Let's begin with the chemical problem. The site on this target is a greasy groove lined by leucines, isoleucines and F12, and its rim carries charges of both signs: R5, R53, K58 and K99 on one hand, E31 and E61 on the other. A binder has to bury oily side chains in the groove and still answer those charges around the edge. The target was the Mor transcription activator domain-containing protein from Bacteroidota, and the binder was a 93-residue helical minibinder. Everything I'll describe, structures and outcomes alike, was computed by a predictive model, and no experiment has tested any of it.

The target sequence was: MTENRKHILDRFQEHLNLSYGTYCERHGIPESLPGLITFLIDQGLIPPVAVKRYAVLKEFEELYPAQGNHKTRTVNTLADKFNIPERTIWGILKYREQKGKGKAGK

The starting binder, our first baseline, was: DEDEDDAEERRELRQLAEDALNLARDFLRFNGVDDPDAIEVLEAMERDILRRIGDLSRSEVFRMLTSLFAYVIFYIAEDDEEEEAEERRRRRH

In silico complex, binder last:
Amino acid sequence: MTENRKHILDRFQEHLNLSYGTYCERHGIPESLPGLITFLIDQGLIPPVAVKRYAVLKEFEELYPAQGNHKTRTVNTLADKFNIPERTIWGILKYREQKGKGKAGK
Amino acid sequence: DEDEDDAEERRELRQLAEDALNLARDFLRFNGVDDPDAIEVLEAMERDILRRIGDLSRSEVFRMLTSLFAYVIFYIAEDDEEEEAEERRRRRH
């Protein structure tokens, strides 16, 4: 339900807003963008799989045209760079494609 | 009168807000979010932050950015949970 979802989100935002500011004040450090991201990660709020998707796909988008649109070569390069299995990168690419095709229907 | 220091801080806050908004947009995009309703909410938050950036304190900027990231995190977590539940149903067949 959109209404119920909105209420949960509003409460989540309200608690999180106060938490980061309070954390910074308590530790005597200035608020910063890297600090906010680190705080969210330390709180366990950012799913590790979502971070991995972001990092891999952002680098793929930049590297793929630079390597002549060669998908397999790009995957191999990223696997070496991130020190993760090639199958994990192929899985992330498949995830992105499945999300797009699932909404378009067949 | 430290007008130039204030102007430099305003520029830094604006750049920081723009960087955070680009990160939020990219984070949604790379996690497969192309839902028009989700994008519309994100864009409304962007407009509010950038319209007000000249008058917001540093703390106010970070509270708004935190709300932005809370939205992004919430949406991705719910979208992934929905997809996992659907995949489990298909596996049972």
């Amino acid at each position: 339900m959109t209404e119920n979802r909105k209420h949960i989100l509003d409460r989540f935002q309200e608690h999180l807003n106060l938490s980061y500011g309070t954390y910074c004040e308590r530790h005597g450090i200035p608020e910063s963008l890297p600090g906010l991201i680190t705080f969210l990660i330390d709180q366990g709020l950012i799913p590790p799989v979502a971070v991995k998707r972001y990092a891999v796909l952002k680098e793929f988008e930049e590297l793929y045209p630079a390597q002549g649109n060669h998908k397999t070569r790009t995957v191999n390069t990223l696997a070496d760079k991130f020190n993760i299995p090639e199958r994990t990168i192929w899985g992330i690419l498949k995830y992105r494609e499945q999300k797009g095709k699932g909404k378009a229907g067949k | 009168d430290e007008d130039e220091d204030d102007a430099e801080e305003r520029r830094e806050l604006r750049q920081l807000a723009e960087d955070a908004l680009n990160l939020a947009r990219d984070f949604l995009r790379f996690n497969g979010v192309d839902d028009p309703d989700a994008i519309e909410v994100l864009e409304a938050m962007e407009r509010d932050i950038l319209r007000r950036i000249g008058d917001l304190s540093r703390s106010e900027v970070f509270r708004m950015l935190t709300s932005l990231f809370a939205y992004v995190i919430f949406y991705i977590a719910e979208d992934d949970e929905e997809e996992e539940a659907e995949e489990r149903r298909r596996r049972r067949h």

In that baseline, helices 1 and 3 of the binder made the contacts. L16, A20, L23, F27 and F30 lined helix 1, while F62, T66, F69, A70, I73 and F74 ran along helix 3. Charged residues such as D26, R29 and E78 sat among them.

The first mutant carried three mutations: R29N, R58N and A70L. On the binder, R29 had formed a salt bridge with the target's E61, R58 had hydrogen-bonded to the backbone of E31, and A70 had packed on F12 and Q13. Binding of the binder after these changes was predicted to be on par with that of the baseline, which therefore stayed as it was. N29 and N58 lost those polar contacts, while L70 reached further, to L9 and L16 as well. The added greasy contact may have offset the lost polar ones.

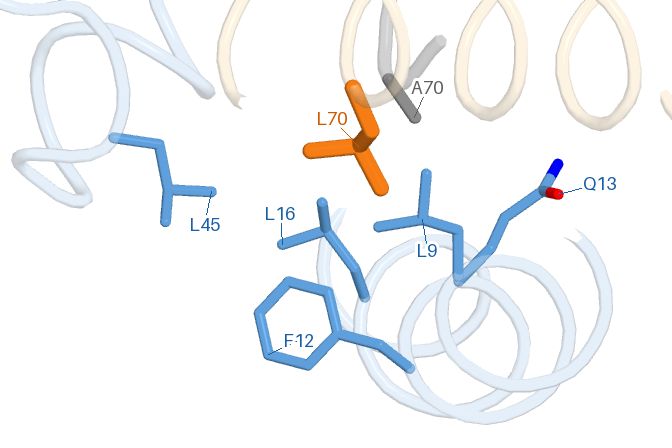
Close-up of A70L, with the old side chain in gray, the new one in orange and target residues L9, F12, Q13, L16 and L45 in blue. Only one of the repeated predictions is pictured each time, with dashes for its possible hydrogen bonds; the text goes by what most predictions agree on, which may be fewer bonds.

Next came a single mutation in helix 1, D26F. D26 had packed against the target's Y54 and formed a salt bridge with K58. Binding to the target under D26F was predicted to be badly impaired, and the mutation was dropped. The model could not settle on a placement for this complex, so there were no new contacts to trust. A likely reason is charge: phenylalanine has none to offer K58.

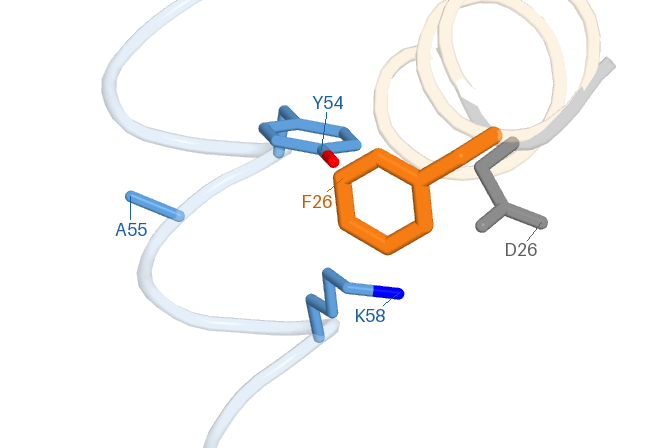
Close-up of D26F, with the variant laid onto the earlier design's pose and target residues Y54, A55 and K58 drawn.

The next mutant was F62M, in helix 3. F62 had packed on Y20, E31, S32 and L33 of the target. Following F62M, the complex with the target was predicted to be more stable, by a plain margin, so M62 entered the baseline. M62 touched E31, S32 and L36, giving up Y20 and L33. Elsewhere, the binder's D35 gained a salt bridge with R5. The contacts at position 62 alone don't explain the gain, though methionine's slimmer, more flexible side chain may have suited the spot better than a rigid ring.

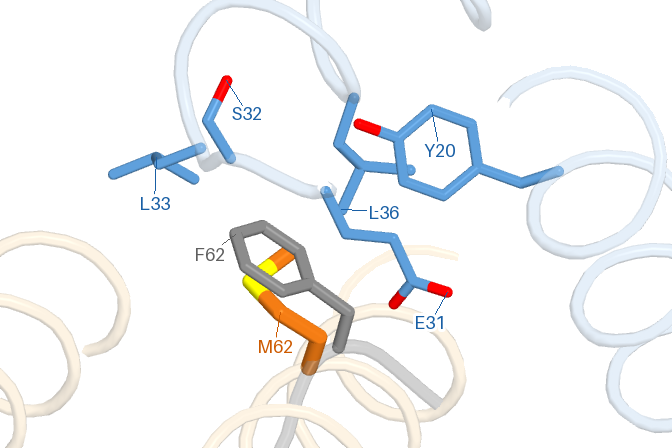
Close-up of F62M, with target residues Y20, E31, S32, L33 and L36 drawn.

Then A20R and I73Y arrived together. A20, in helix 1, had packed on L33, and I73, in helix 3, had sat among F12, L40, L45 and I46, deep in the greasy part of the target. It seemed that this pair, placed in the baseline, was strongly unfavorable to predicted binding, and neither mutation was kept. Again the model gave no dependable arrangement, so the new contacts can't be read. Both mutations put larger, more polar side chains against oily surface, which may be the trouble, but the pair can't be separated.

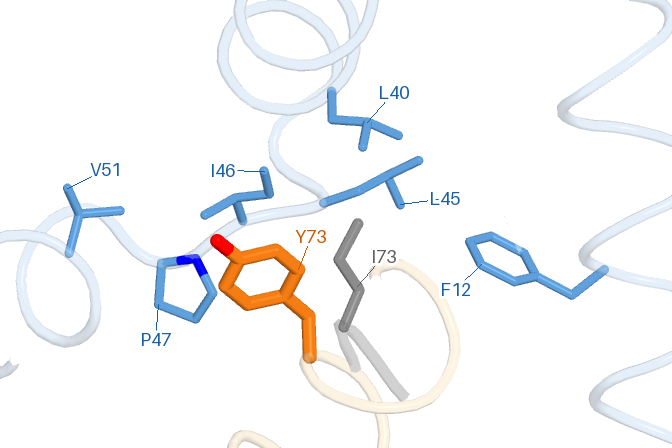
Close-up of I73Y, with target residues F12, L40, L45, I46, P47 and V51 drawn.

The following mutant combined F30I, M62Y and E78W. F30 had covered Y54, L57, K58 and E61; M62 had touched E31, S32 and L36; E78 had formed a salt bridge with R5. Together these mutations were predicted to weaken binding severely, and the baseline was unchanged. I30 lost its contact with E61. Y62 picked up Y20 and hydrogen bonds to the backbones of E31 and L33. W78 still lay against R5, but an uncharged tryptophan can't replace a salt bridge, which may account for part of the loss.

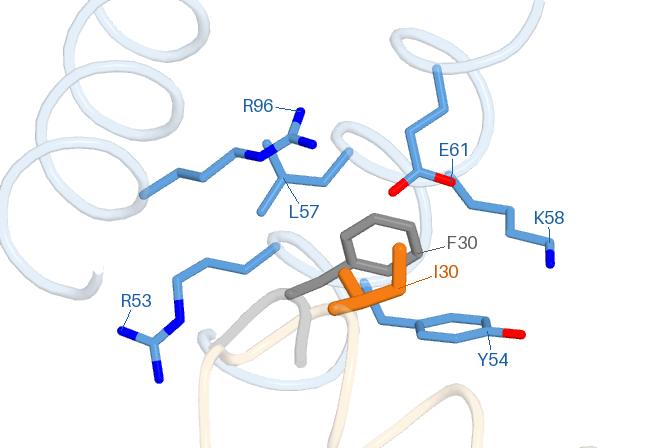
Close-up of F30I, with target residues R53, Y54, L57, K58, E61 and R96 drawn.

L16K and F69M came next. L16 had packed on the target's L33 from helix 1, and F69 had packed on L33, I37 and L40 from helix 3. If this pair were engineered into the binder, the prediction was that the target would find it a looser partner, so both were set aside. K16 only brushed L33, while M69 traded L33 for L36 and kept I37 and L40. A charged lysine is a poor match for a leucine, which may have contributed, though F69M shares the blame until someone tests them apart.

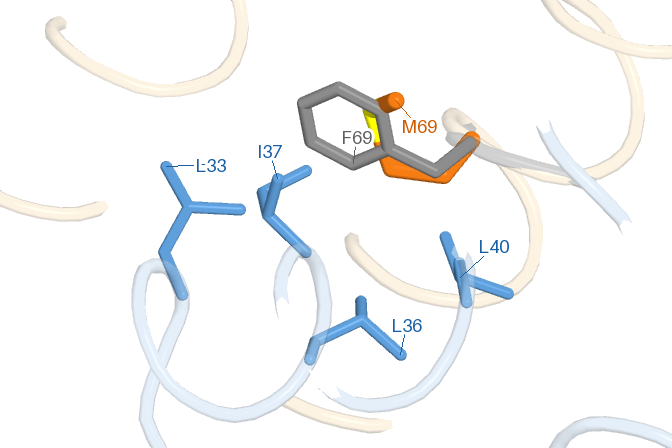
Close-up of F69M, with target residues L33, L36, I37 and L40 drawn.

Now M62Y returned, this time alone. The methionine in the baseline was still touching E31, S32 and L36. Binding of the binder after M62Y was predicted to be worse than that of the baseline, so M62 stayed. Y62 kept E31 and S32 and hydrogen-bonded to the backbone of L33, but it lost L36, and the D35 salt bridge with R5 disappeared too. With F62 also having ranked below M62, a bulky ring appears to suit this position less well than methionine.

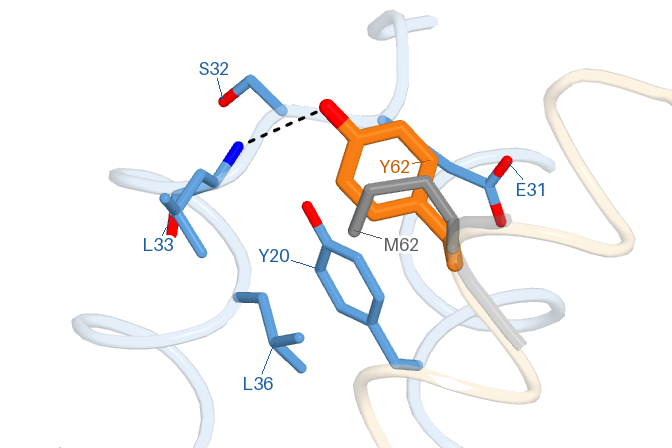
Close-up of M62Y, with target residues Y20, E31, S32, L33 and L36 drawn.

The next mutant paired L23P with A70M. L23, in the middle of helix 1, had packed on I37 and Y54, and A70 had packed on F12 and Q13. Binding to the target with both changes was predicted to be heavily impaired, and neither was carried forward. No trustworthy pose came out, so there's nothing to say about new contacts. Proline commonly disrupts a helix when placed in its middle, and that makes L23P the likelier culprit, although A70M was never tested by itself.

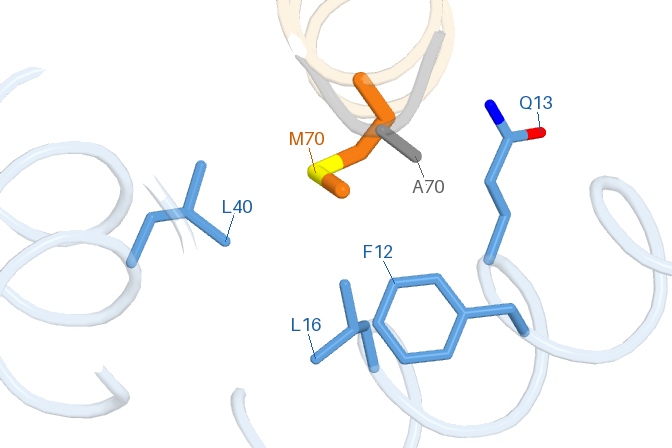
Close-up of A70M, with target residues F12, Q13, L16 and L40 drawn.

E83M was a single mutation near the far end of helix 3. E83 had hydrogen-bonded to the target's Y95. Following E83M, the complex with the target was predicted to be about equally stable, and E83 remained in the baseline. M83 gave up the hydrogen bond and lay against K99 instead. Packing along the lysine's carbon chain may have made up for the polar contact that was lost.

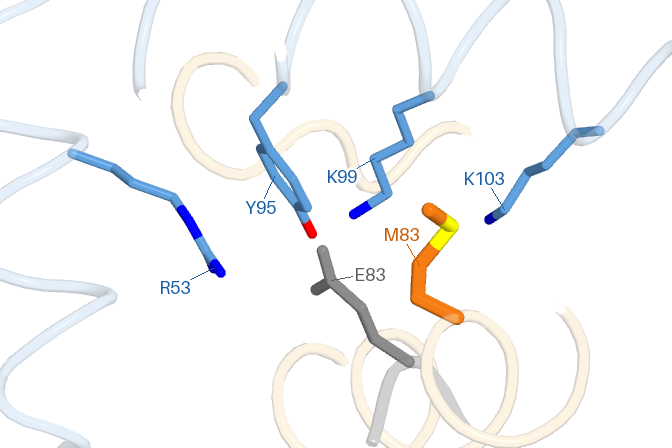
Close-up of E83M, with target residues R53, Y95, K99 and K103 drawn.

Then came R58H with A77N, both in helix 3. R58 had hydrogen-bonded to the backbone of E31, whereas A77 had made no lasting contact with the target. It seemed that the pair, placed in the baseline, was favorable to predicted binding, and both mutations were kept. H58 only grazed E31. N77, by contrast, hydrogen-bonded to the backbone of L45 and packed on P47, and the binder's Y71 gained a hydrogen bond to D10. The new polar contact from N77 probably helped, but the two mutations weren't tried separately.

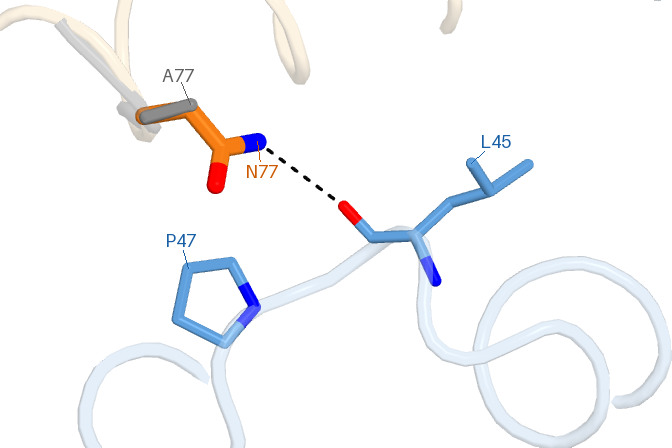
Close-up of A77N, with target residues L45 and P47 drawn.

The next mutant held L23I, V41T and D80L. L23 had packed on I37 and Y54, V41 in helix 2 had touched nothing steadily, and D80 had formed a salt bridge with R53. The three together were predicted to improve binding, and all three joined the baseline. I23 sat only lightly against L33, I37 and Y54, and T41 still made no contact. L80 gave up R53 and packed on P47 and V49. A greasy leucine is a natural match for that proline and valine, so this may be where the gain came from, but the trio leaves it unproven.

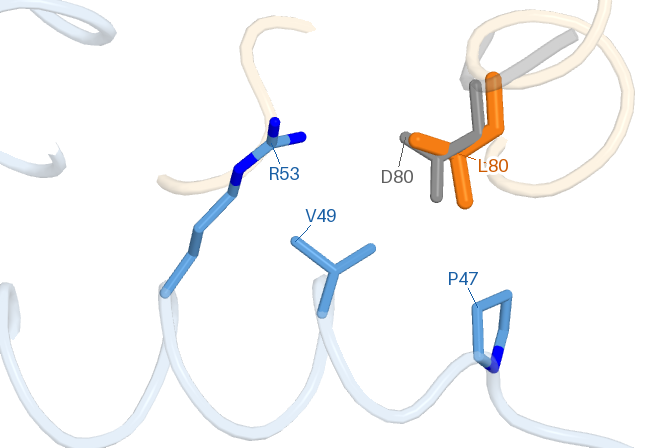
Close-up of D80L, with target residues P47, V49 and R53 drawn.

R63Q followed on its own. R63, in helix 3, had packed on the target's N17 and hydrogen-bonded to it through its own backbone. If R63Q were engineered into this binder, the target would be expected to find it an essentially unchanged partner, so R63 stayed. Q63 kept the backbone hydrogen bond and lost the packing. Since that bond doesn't come from the side chain, swapping the side chain may simply have mattered little.

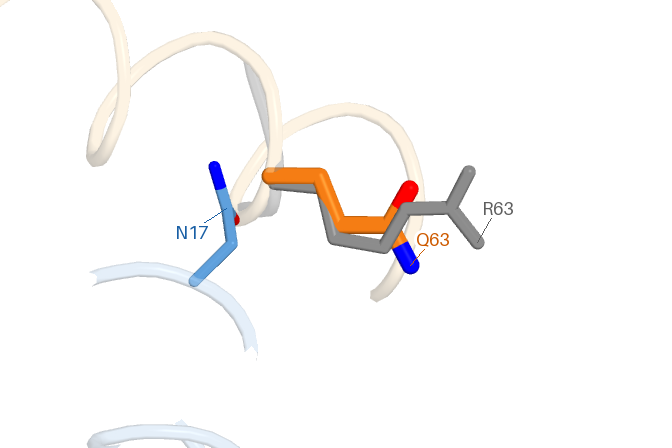
Close-up of R63Q, with target residue N17 drawn.

After that came R29N, H58S and L65Q. R29 had held its salt bridge with E61, H58 had grazed E31, and L65 had lightly touched L36. Binding of the binder after these three changes was predicted to be worse than that of the baseline, and none was retained. N29 and S58 made no lasting contact, and Q65 only skimmed L33 and L36. A neutral asparagine can't replace the charge pairing with E61, which may explain part of this. R29N had ranked level earlier, but there it travelled with A70L, so its own cost remains uncertain.

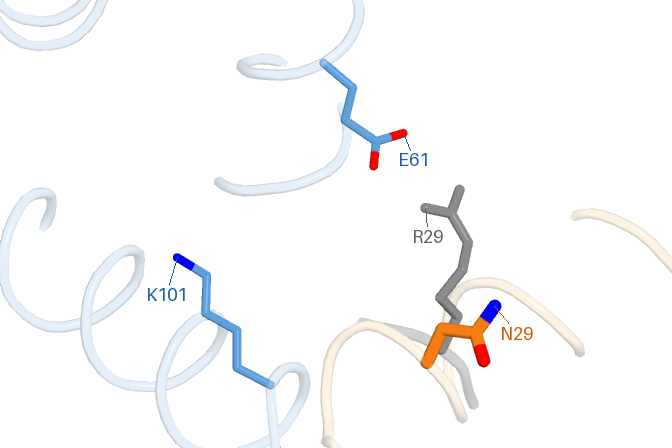
Close-up of R29N, with target residues E61 and K101 drawn.

The next combination was F30V, I73M and Y75F. F30 had covered Y54, L57, K58 and E61; I73 had nestled among F12, L40, L45 and I46; Y75 had packed on L9. Binding to the target under this trio was predicted to be impaired, and the baseline held. V30 kept only Y54 and L57, and M73 only L45 and I46, while F75 added M1 and R5 to L9. Valine is much smaller than phenylalanine and covers less surface, a plausible contributor among the three.

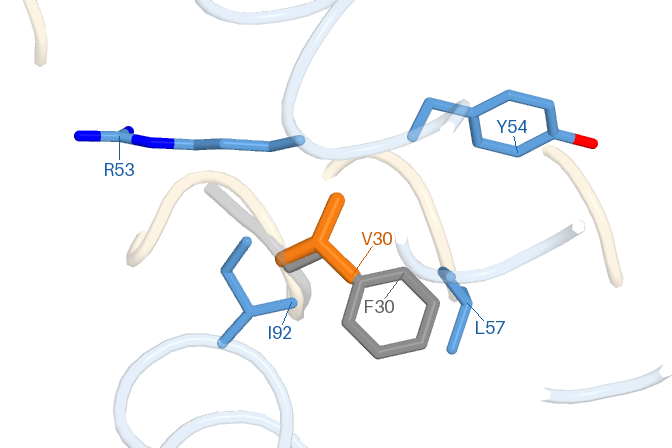
Close-up of F30V, with the old binder laid onto the new pose and target residues R53, Y54, L57 and I92 drawn.

E60D and I73V came as a pair. E60 had touched nothing steadily, and I73 was in its usual greasy surroundings of F12, L40, L45 and I46. Following these mutations, the complex was predicted to be about as stable as before, and neither was adopted. D60 still made no contact, and V73 kept F12 and L45. Valine is slightly smaller than isoleucine but just as oily, which may be why the pair was tolerated.

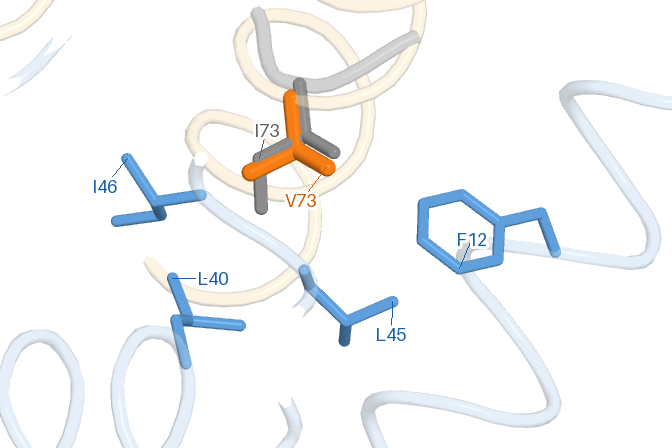
Close-up of I73V, with target residues F12, L40, L45 and I46 drawn.

Another trio brought L13M, F30L and S67G. L13 had no steady contact, F30 had covered Y54, L57, K58 and E61, and S67 had hydrogen-bonded to Q13 and N17 while packing on Q13. It seemed that the trio, placed in the baseline, was unfavorable to predicted binding, and it was rejected. M13 remained without contact, L30 lost E61, and G67 merely skimmed Q13 and N17. Glycine has no side chain with which to make serine's hydrogen bonds, so S67G may have contributed.

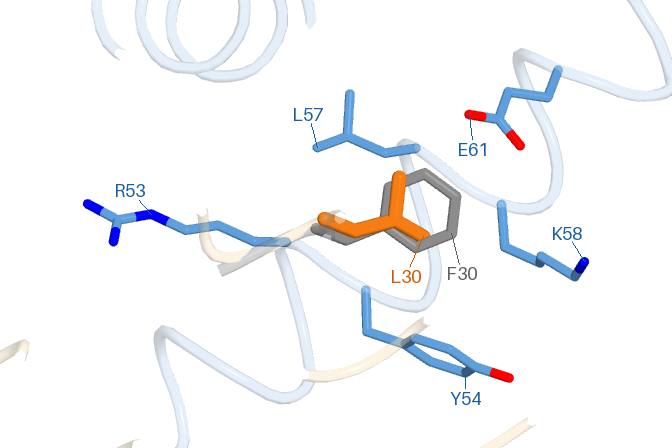
Close-up of F30L, with target residues R53, Y54, L57, K58 and E61 drawn.

Then there was the mutant with T66Y, I73L and F74A. T66 had packed on L16, N17 and L36, I73 on F12, L40, L45 and I46, and F74 on L9. Together these mutations were predicted to weaken binding drastically, and none was kept. Y66 actually gained contacts, reaching Q13 and Y20 and hydrogen-bonding to E31. L73, however, held only I46, and A74 still touched L9. Alanine offers far less greasy surface than phenylalanine, which may be part of the answer, but the contacts don't fully explain so large a drop.

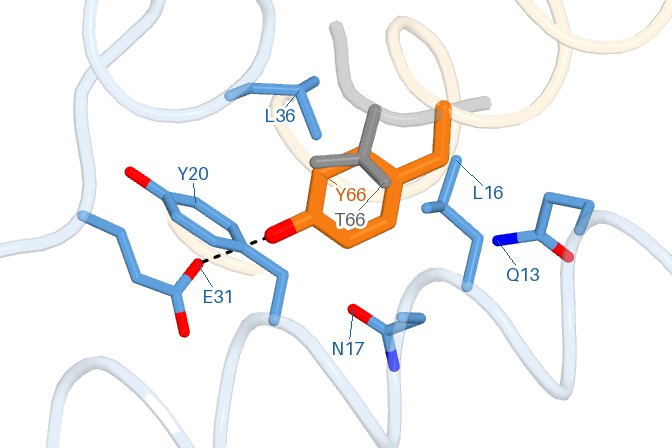
Close-up of T66Y, with target residues Q13, L16, N17, Y20, E31 and L36 drawn.

That left the baseline with L23I, V41T, R58H, F62M, A77N and D80L as the overall best, predicted to bind far better than the starting binder. Its sequence was: DEDEDDAEERRELRQLAEDALNIARDFLRFNGVDDPDAIETLEAMERDILRRIGDLSHSEVMRMLTSLFAYVIFYINEDLEEEEAEERRRRRH

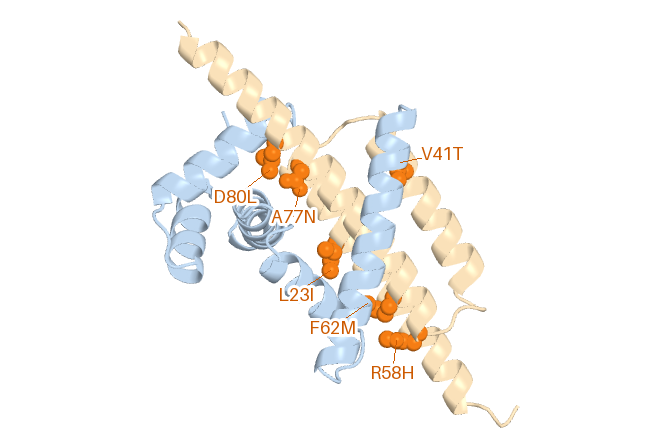
The whole final complex, with the target in pale blue, the binder in pale orange and the side chains that differ from the start shown as orange spheres.

So what does this target want from a binder? The predictions favor an oily core first. Position 73 faces F12, L40, L45 and I46, and it calls for a compact greasy side chain: isoleucine served, and valine was tolerated alongside E60D. Tyrosine, methionine and leucine there all appeared in losing combinations, so caution is sensible, not certainty. At position 30, phenylalanine spans Y54, L57, K58 and E61, and every combination that shrank it ranked lower, though never in isolation. Position 62 gives the clearest lesson, because single mutations tested it: methionine was favored over both phenylalanine and tyrosine.

Around the rim, the predictions favor matching charge with charge. D26 opposite K58 is the best supported, since its replacement by phenylalanine was tested alone. R29 opposite E61 and E78 opposite R5 look worth keeping, with less certainty. Serine at 67 answers Q13 and N17. Near P47, asparagine at 77 and leucine at 80 came in with gains, each in company. Positions 63 and 83 seem more forgiving, as single changes there made little difference.

As for what to avoid, the predictions advise against a proline in the middle of helix 1, a charged side chain facing L33, and a bulky ring at position 62. And when mutations travel together, credit and blame should stay shared until each has been tried alone.